The target was nucleoside diphosphate kinase regulator from Bacteroidia.

Target sequence: MEEKIKITELDYTRLSNLVGLARKEKGIELKNLEALAHEIKRAEKVNSKEISSEFITMNSIVHVENIDTQKPMKIKIVYPKEADFTKGHVSVLSPLGSALLGYKVGDTVQFEAPRGKVSIKILAIEYQPEANGEYAI

Starting nanobody: EVQLVESGGGLVQPGRSLTLSCAASGFSVYYYIMGWYRQAPGKQRELVAAIDIRATLYADSVKGRFTISRDNAKNSIYLQMNSLRPEDTALYYCARDELPGLDEDYLYWGQGTQVTVSS

The predicted pose of the binder on its target:
Amino acid sequence: MEEKIKITELDYTRLSNLVGLARKEKGIELKNLEALAHEIKRAEKVNSKEISSEFITMNSIVHVENIDTQKPMKIKIVYPKEADFTKGHVSVLSPLGSALLGYKVGDTVQFEAPRGKVSIKILAIEYQPEANGEYAI
Amino acid sequence: EVQLVESGGGLVQPGRSLTLSCAASGFSVYYYIMGWYRQAPGKQRELVAAIDIRATLYADSVKGRFTISRDNAKNSIYLQMNSLRPEDTALYYCARDELPGLDEDYLYWGQGTQVTVSS
Repeated sequence: MEEKIKITELDYTRLSNLVGLARKEKGIELKNLEALAHEIKRAEKVNSKEISSEFITMNSIVHVENIDTQKPMKIKIVYPKEADFTKGHVSVLSPLGSALLGYKVGDTVQFEAPRGKVSIKILAIEYQPEANGEYAI
Repeated sequence: EVQLVESGGGLVQPGRSLTLSCAASGFSVYYYIMGWYRQAPGKQRELVAAIDIRATLYADSVKGRFTISRDNAKNSIYLQMNSLRPEDTALYYCARDELPGLDEDYLYWGQGTQVTVSS
């Protein structure tokens, strides 16, 4: 039995629109897209003013660690048009971004990479919009 | 199934230009960090260029001479190589970054296309 992720009602609405538009794009067949669609559909939807500050939401800045290499990373989870790898802005449709959304500090998440599963530990959330009163982003 | 197919390599004279293409299938290049890597004989594979929606990155050795670009409608990325030098001779690989940071261990890549720059 897999634990449900938590997402805000706003993020659910925007991510549902994103998934719908992405499915219509020519030549797109994405394992990550369908996995994300599945997770957000089954997710617990929480009002933006009520979500705990320990959960990763859209536009959160998080500190994570690759468990196998102990390499730390700081990333911001963003919508695809805002992705910029030189600033650590990671698309929610990427393997890492989709694996992290809706999980909490202390969780370990996994995704598949060519050399096997990658395990990422969520160390801290530096910034969560909702914890800072930013309910429209 | 995810596939990356490089093309456009060949033998060219120094100072000439060449365009490499990478056709992707099984995923959209729009949603990933995509890049070009190269490996010369006896050397380690090295990053040449990478592209995301808002950003590009180039190795110092190619900056100003090479340009990475993306065509979402064709689900392809390109590498325009100008002012080619013998030291650009290498097997060039298109790659999809599975983990931000452009770590070679977490790249999905194709079979490569050979570029040879020689008189």

Every verdict on binding came from scoring a predicted structure, not from measurement.

## Mutant 1

I to Y at position 33 (CDR1) and L to V at position 99 (CDR3) decreased predicted affinity relative to the starting nanobody. I33 had rested against target F85, and L99 against target M73, L96 and F111. Both mutations altered hydrophobic contacts, but the mutant could not be placed reliably, leaving the cause open.

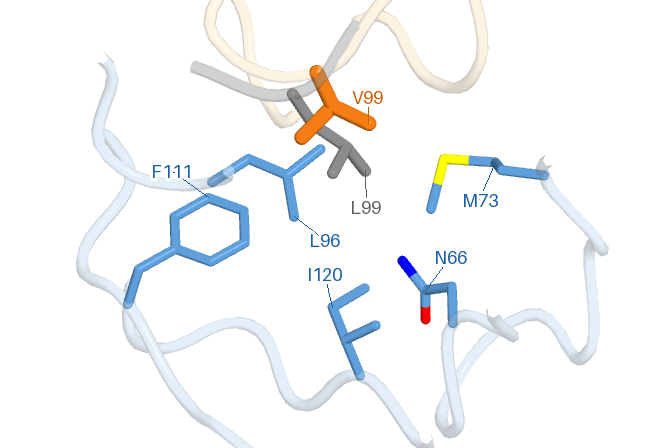
L to V at position 99 near target M73, L96 and F111, with the old side chain gray, the new one orange and target residues blue. Throughout, dashed lines are the polar contacts of just the one model drawn; the description keeps to bonds found in a majority of the models.

## Mutant 2

With G to D at position 101 and D to Y at position 103, both in CDR3, the mutant scored above the start and became the working design. G101 had lacked a steady partner, whereas D101 formed a salt bridge with target K71. D103 had only grazed that lysine, and Y103 lay against target T69. Either gain may have helped, although binder E98 lost its packing against target P114.

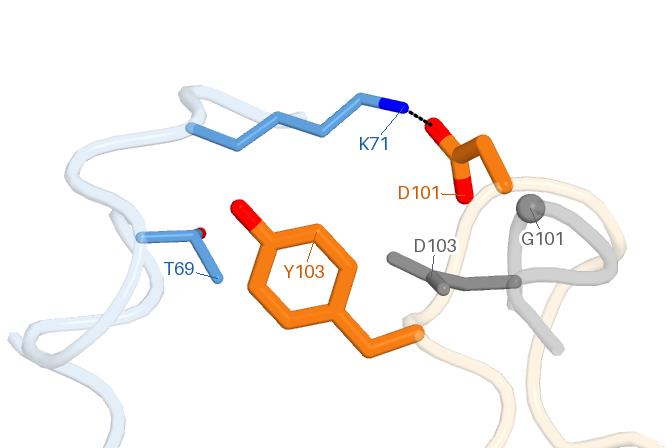
G to D at position 101 and D to Y at position 103, with target T69 and K71.

## Mutant 3

Predicted affinity decreased sharply with L to W at position 57 (CDR2) and Y to I at position 108 (CDR3). L57 had contacted target F85, and Y108 target P114. No dependable binding mode emerged, so crowding by tryptophan and loss of the ring against proline remained only possible explanations.

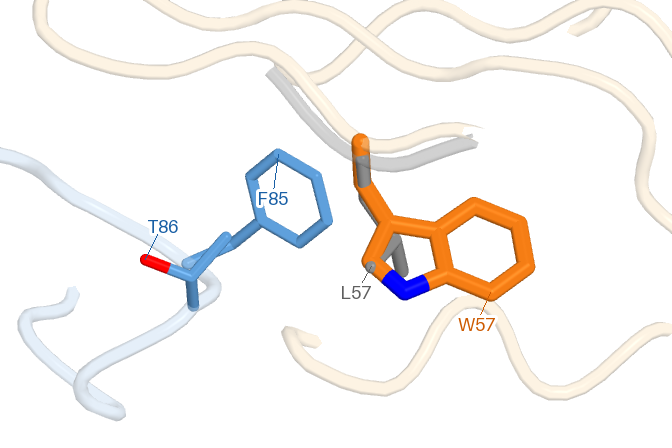
L to W at position 57, with target F85 and T86.

## Mutant 4

L to Y at position 57, alone, scored below the working design. Tyrosine kept leucine's contact with target F85, while binder V2 lost touch with target E29. The smaller aliphatic side chain may have fitted better beside F85.

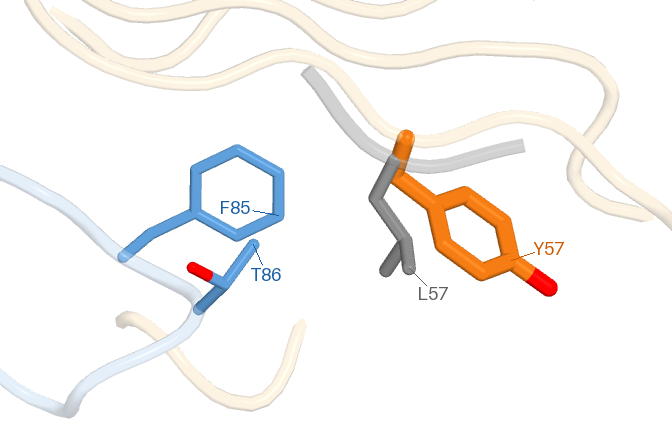
L to Y at position 57, beside target F85 and T86.

## Mutant 5

L to W at position 99 decreased predicted affinity. Both side chains met target L96, but binder Y31 lost target L93, and binder R54 lost a backbone hydrogen bond to target A83. The bulky indole may have shifted the other loops.

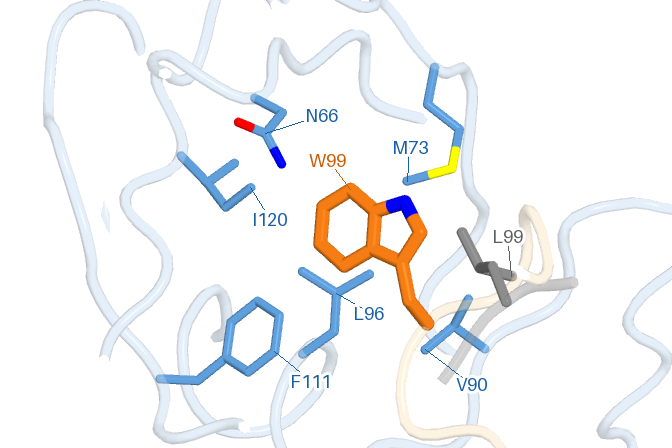
L to W at position 99, among target M73, V90, L96 and F111.

## Mutant 6

Predicted affinity increased with I to N at position 53 in CDR2, and the mutation was carried forward. Isoleucine had simply leaned on target K81. Asparagine kept that contact and added a hydrogen bond to the backbone of target P80, suggesting that a small polar group suited this exposed main chain. CDR1 contacts also rearranged, with binder Y30 gaining a hydrogen bond to the backbone of target K81.

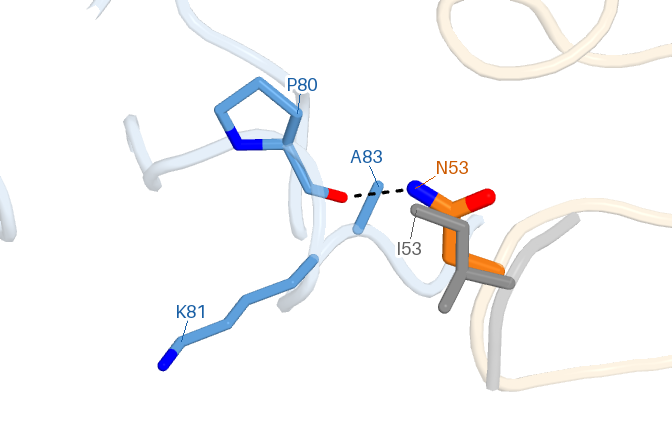
I to N at position 53, with target P80, K81 and A83.

## Mutant 7

F to K at position 27, R to W at position 54 and L to M at position 102, one in each CDR, scored far below the working design. F27 had made a backbone hydrogen bond with target G27, R54 had engaged target K81 through D84, and L102 had touched target F85. Without a reliable complex, no single mutation could be blamed.

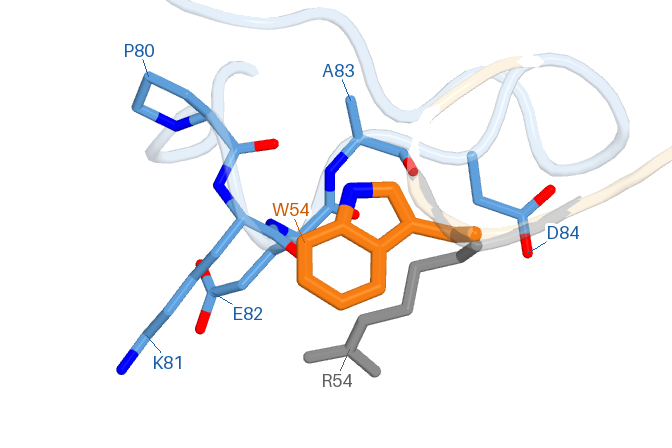
R to W at position 54, overlaid on the earlier design's pose beside target P80 through D84.

## Mutant 8

Combining N to I at position 53 with P to W at position 100 greatly decreased predicted affinity. The reversion removed the amide bonded to target P80, and P100 in CDR3 had nestled against target M73 and V90. The mutant's placement was uncertain. Since earlier designs had accommodated I53, replacing the compact, rigid proline seemed the likelier cause.

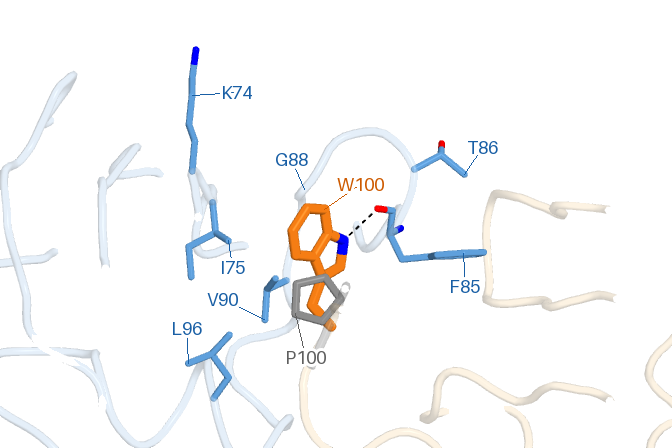
P to W at position 100, near target F85, V90 and L96.

## Mutant 9

A mutant carrying Y to M at position 30, D to Q at position 105 and Y to M at position 106 scored below the working design. M30 lost tyrosine's hold on target P80 and K81. In CDR3, neutral Q105 gave up the salt bridge to target R115, and M106 kept target V118 but lost the hydrogen bond to target N66. Any of these losses could have mattered.

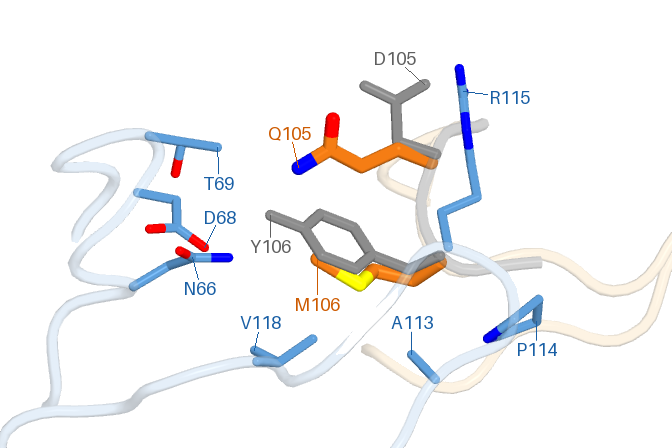
Y to M at position 106 and D to Q at position 105, with target N66, R115 and V118.

## Mutant 10

A large decrease in predicted affinity followed S to D at position 28, R to L at position 96 and E to D at position 98. S28 had contacted target G27 and I28, R96 had formed a salt bridge with target E29, and E98 had made only glancing contacts. Removing a positive charge and adding a negative one near E29 may have hurt, but no trustworthy complex was available to show it.

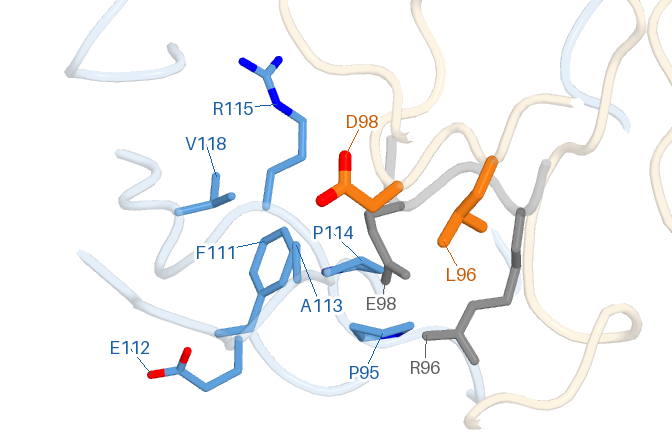
E to D at position 98 and R to L at position 96, with target P95 and F111 through R115.

## Mutant 11

G to Q at position 26 and D to Y at position 105 left predicted affinity about unchanged, and neither was kept. Q26 in CDR1 lost glycine's backbone hydrogen bond to target E29. Y105 still lay against target R115 without the salt bridge, suggesting that this charge pair was dispensable.

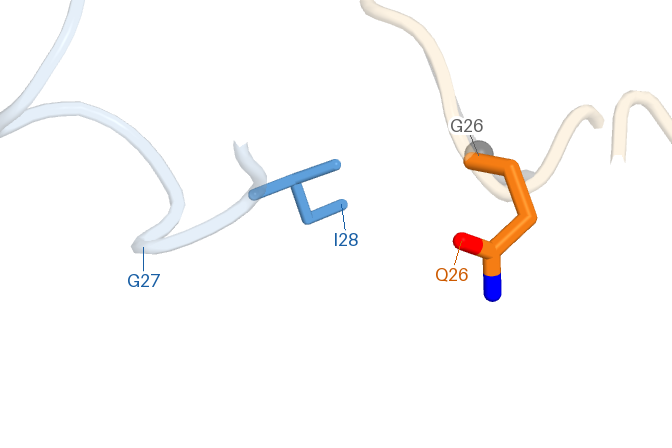
G to Q at position 26, with target G27 and I28.

## Mutant 12

Y to K at position 30 scored below the working design. Lysine found a salt bridge with target E25 but abandoned tyrosine's packing against target P80 and K81 and its hydrogen bond to the K81 backbone. The new charge pair apparently did not repay those losses.

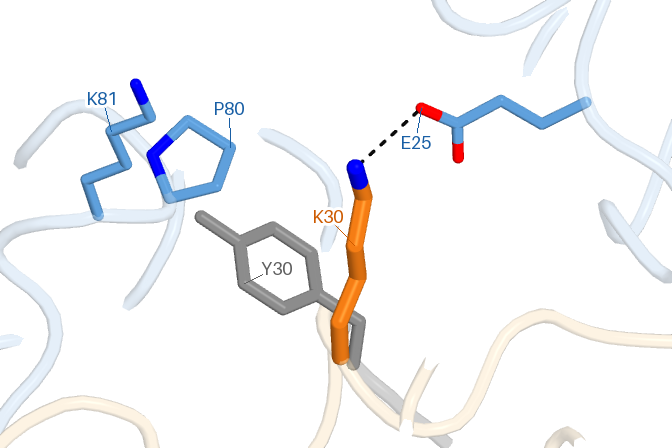
Y to K at position 30, with target E25, P80 and K81.

## Mutant 13

Together, D to E at position 52, R to K at position 54 and Y to H at position 106 greatly increased predicted affinity, and all entered the working design. D52 in CDR2 had sat near the like charge of target D84. The longer E52 kept the hydrogen bonds to the backbone of target D84 and F85 without that close approach, plausibly easing repulsion. K54 shed arginine's contacts with target K81 through D84, and H106 only brushed tyrosine's target partners, N66 and V118. This mutant alone could not apportion the credit.

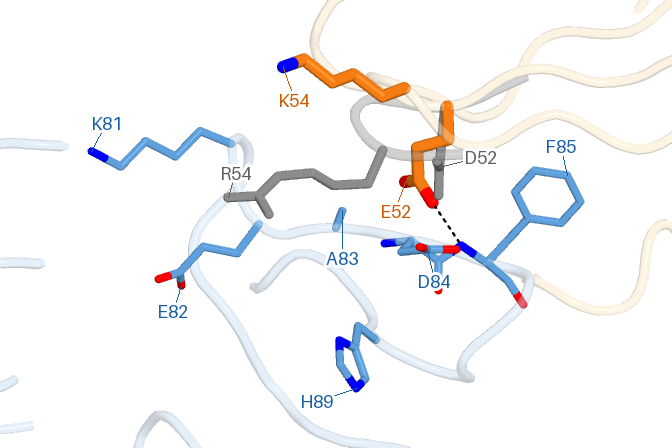
D to E at position 52 and R to K at position 54, with target K81 through F85.

## Mutant 14

L to V at position 99 scored about level with the working design and was not retained. Valine kept target F111 and traded target L96 for M73. This tolerance cast suspicion on Y33 in mutant 1, although the background differed.

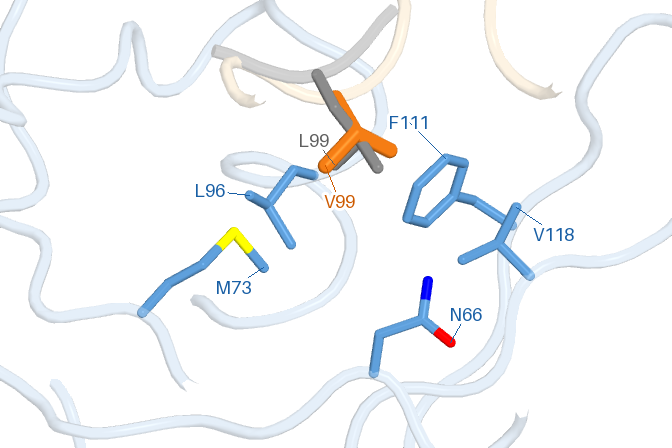
L to V at position 99, among target M73, L96 and F111.

## Mutant 15

Predicted affinity hardly moved with F to Y at position 27, which was not kept. Both rings merely skimmed the target loop around K26 and G27, and the added hydroxyl found no steady partner.

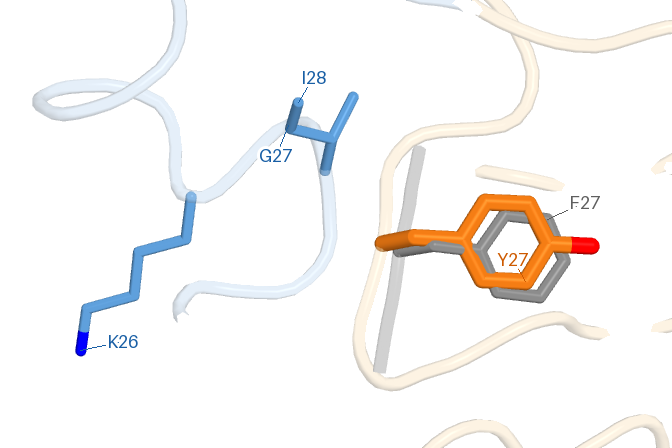
F to Y at position 27, with target K26, G27 and I28.

## Mutant 16

I to F at position 51 in CDR2 scored far below the working design. Neither residue had much contact with target F85, yet binder Y30 lost target P80 and K81, while binder Y32 gained a hydrogen bond to the backbone of target E29. The larger ring may have acted indirectly, disturbing how the nanobody supported CDR1.

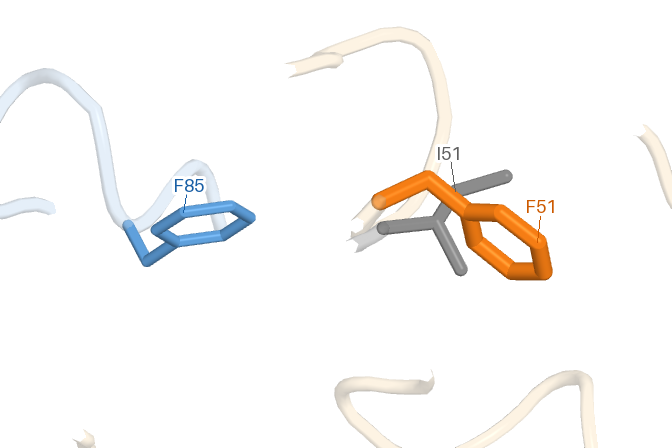
I to F at position 51, with target F85.

## Mutant 17

The reversion H to Y at position 106 decreased predicted affinity. Tyrosine pressed more closely on target A113 and V118, but binder Y30 and Y32 lost their hydrogen bonds to target K81 and E29, respectively. Histidine therefore probably contributed to mutant 13, perhaps by letting CDR1 settle better.

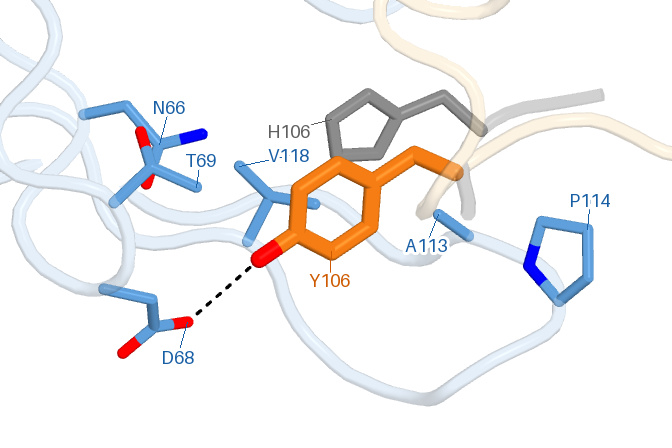
H to Y at position 106, near target N66, A113 and V118.

## Mutant 18

With Y to R at position 32, L to D at position 57 and L to I at position 99, predicted affinity decreased steeply. R32 replaced tyrosine's packing on target I28 and hydrogen bond to target E29 with a salt bridge to E29. I99 kept target F111 and exchanged target L96 for M73 and V118. D57 put a charge against target F85 where leucine had been, a plausible but unisolated cause.

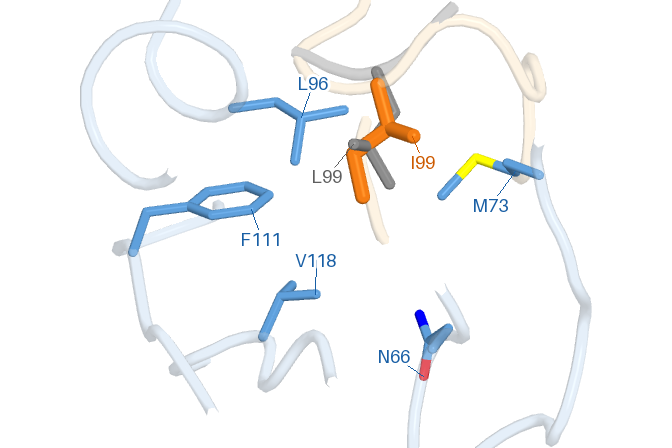
L to I at position 99, among target M73, L96, F111 and V118.

## What the predictions favored

Mutant 13 was the best design and scored far above the start, carrying E52, N53, K54, D101, Y103 and H106.

Final sequence: EVQLVESGGGLVQPGRSLTLSCAASGFSVYYYIMGWYRQAPGKQRELVAAIENKATLYADSVKGRFTISRDNAKNSIYLQMNSLRPEDTALYYCARDELPDLYEDHLYWGQGTQVTVSS

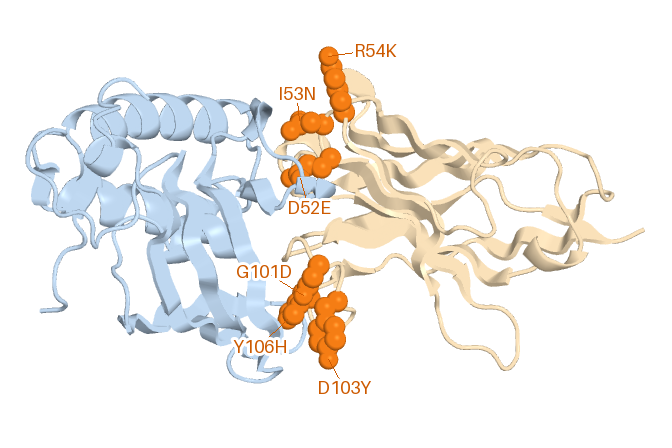
The final complex, with the target pale blue, the binder pale orange and side chains that differ from the start as orange spheres.

The predictions favored aliphatic side chains around target F85, supplied by binder I33, A50, A55, L57 and L102. On the target's V90, L96 and F111 patch, they favored compact binder residues: P100, and leucine or valine at position 99.

Along the target backbone from P80 to F85, the preferred design offered hydrogen bonds from binder Y30, E52 and N53. Binder Y31, Y32 and R96 held the region around target E25 to E29. Histidine was preferred to tyrosine at binder position 106, and D101 and Y103 helped as a pair, though neither kept a steady contact in the final complex.

The predictions argued against aromatic bulk at binder positions 51, 57 and 99 and against replacing Y30. Less directly, they disfavored tryptophan at position 100 and a charge at position 57. A new salt bridge or closer local packing did not ensure higher predicted affinity, particularly when binder Y30 lost its hold.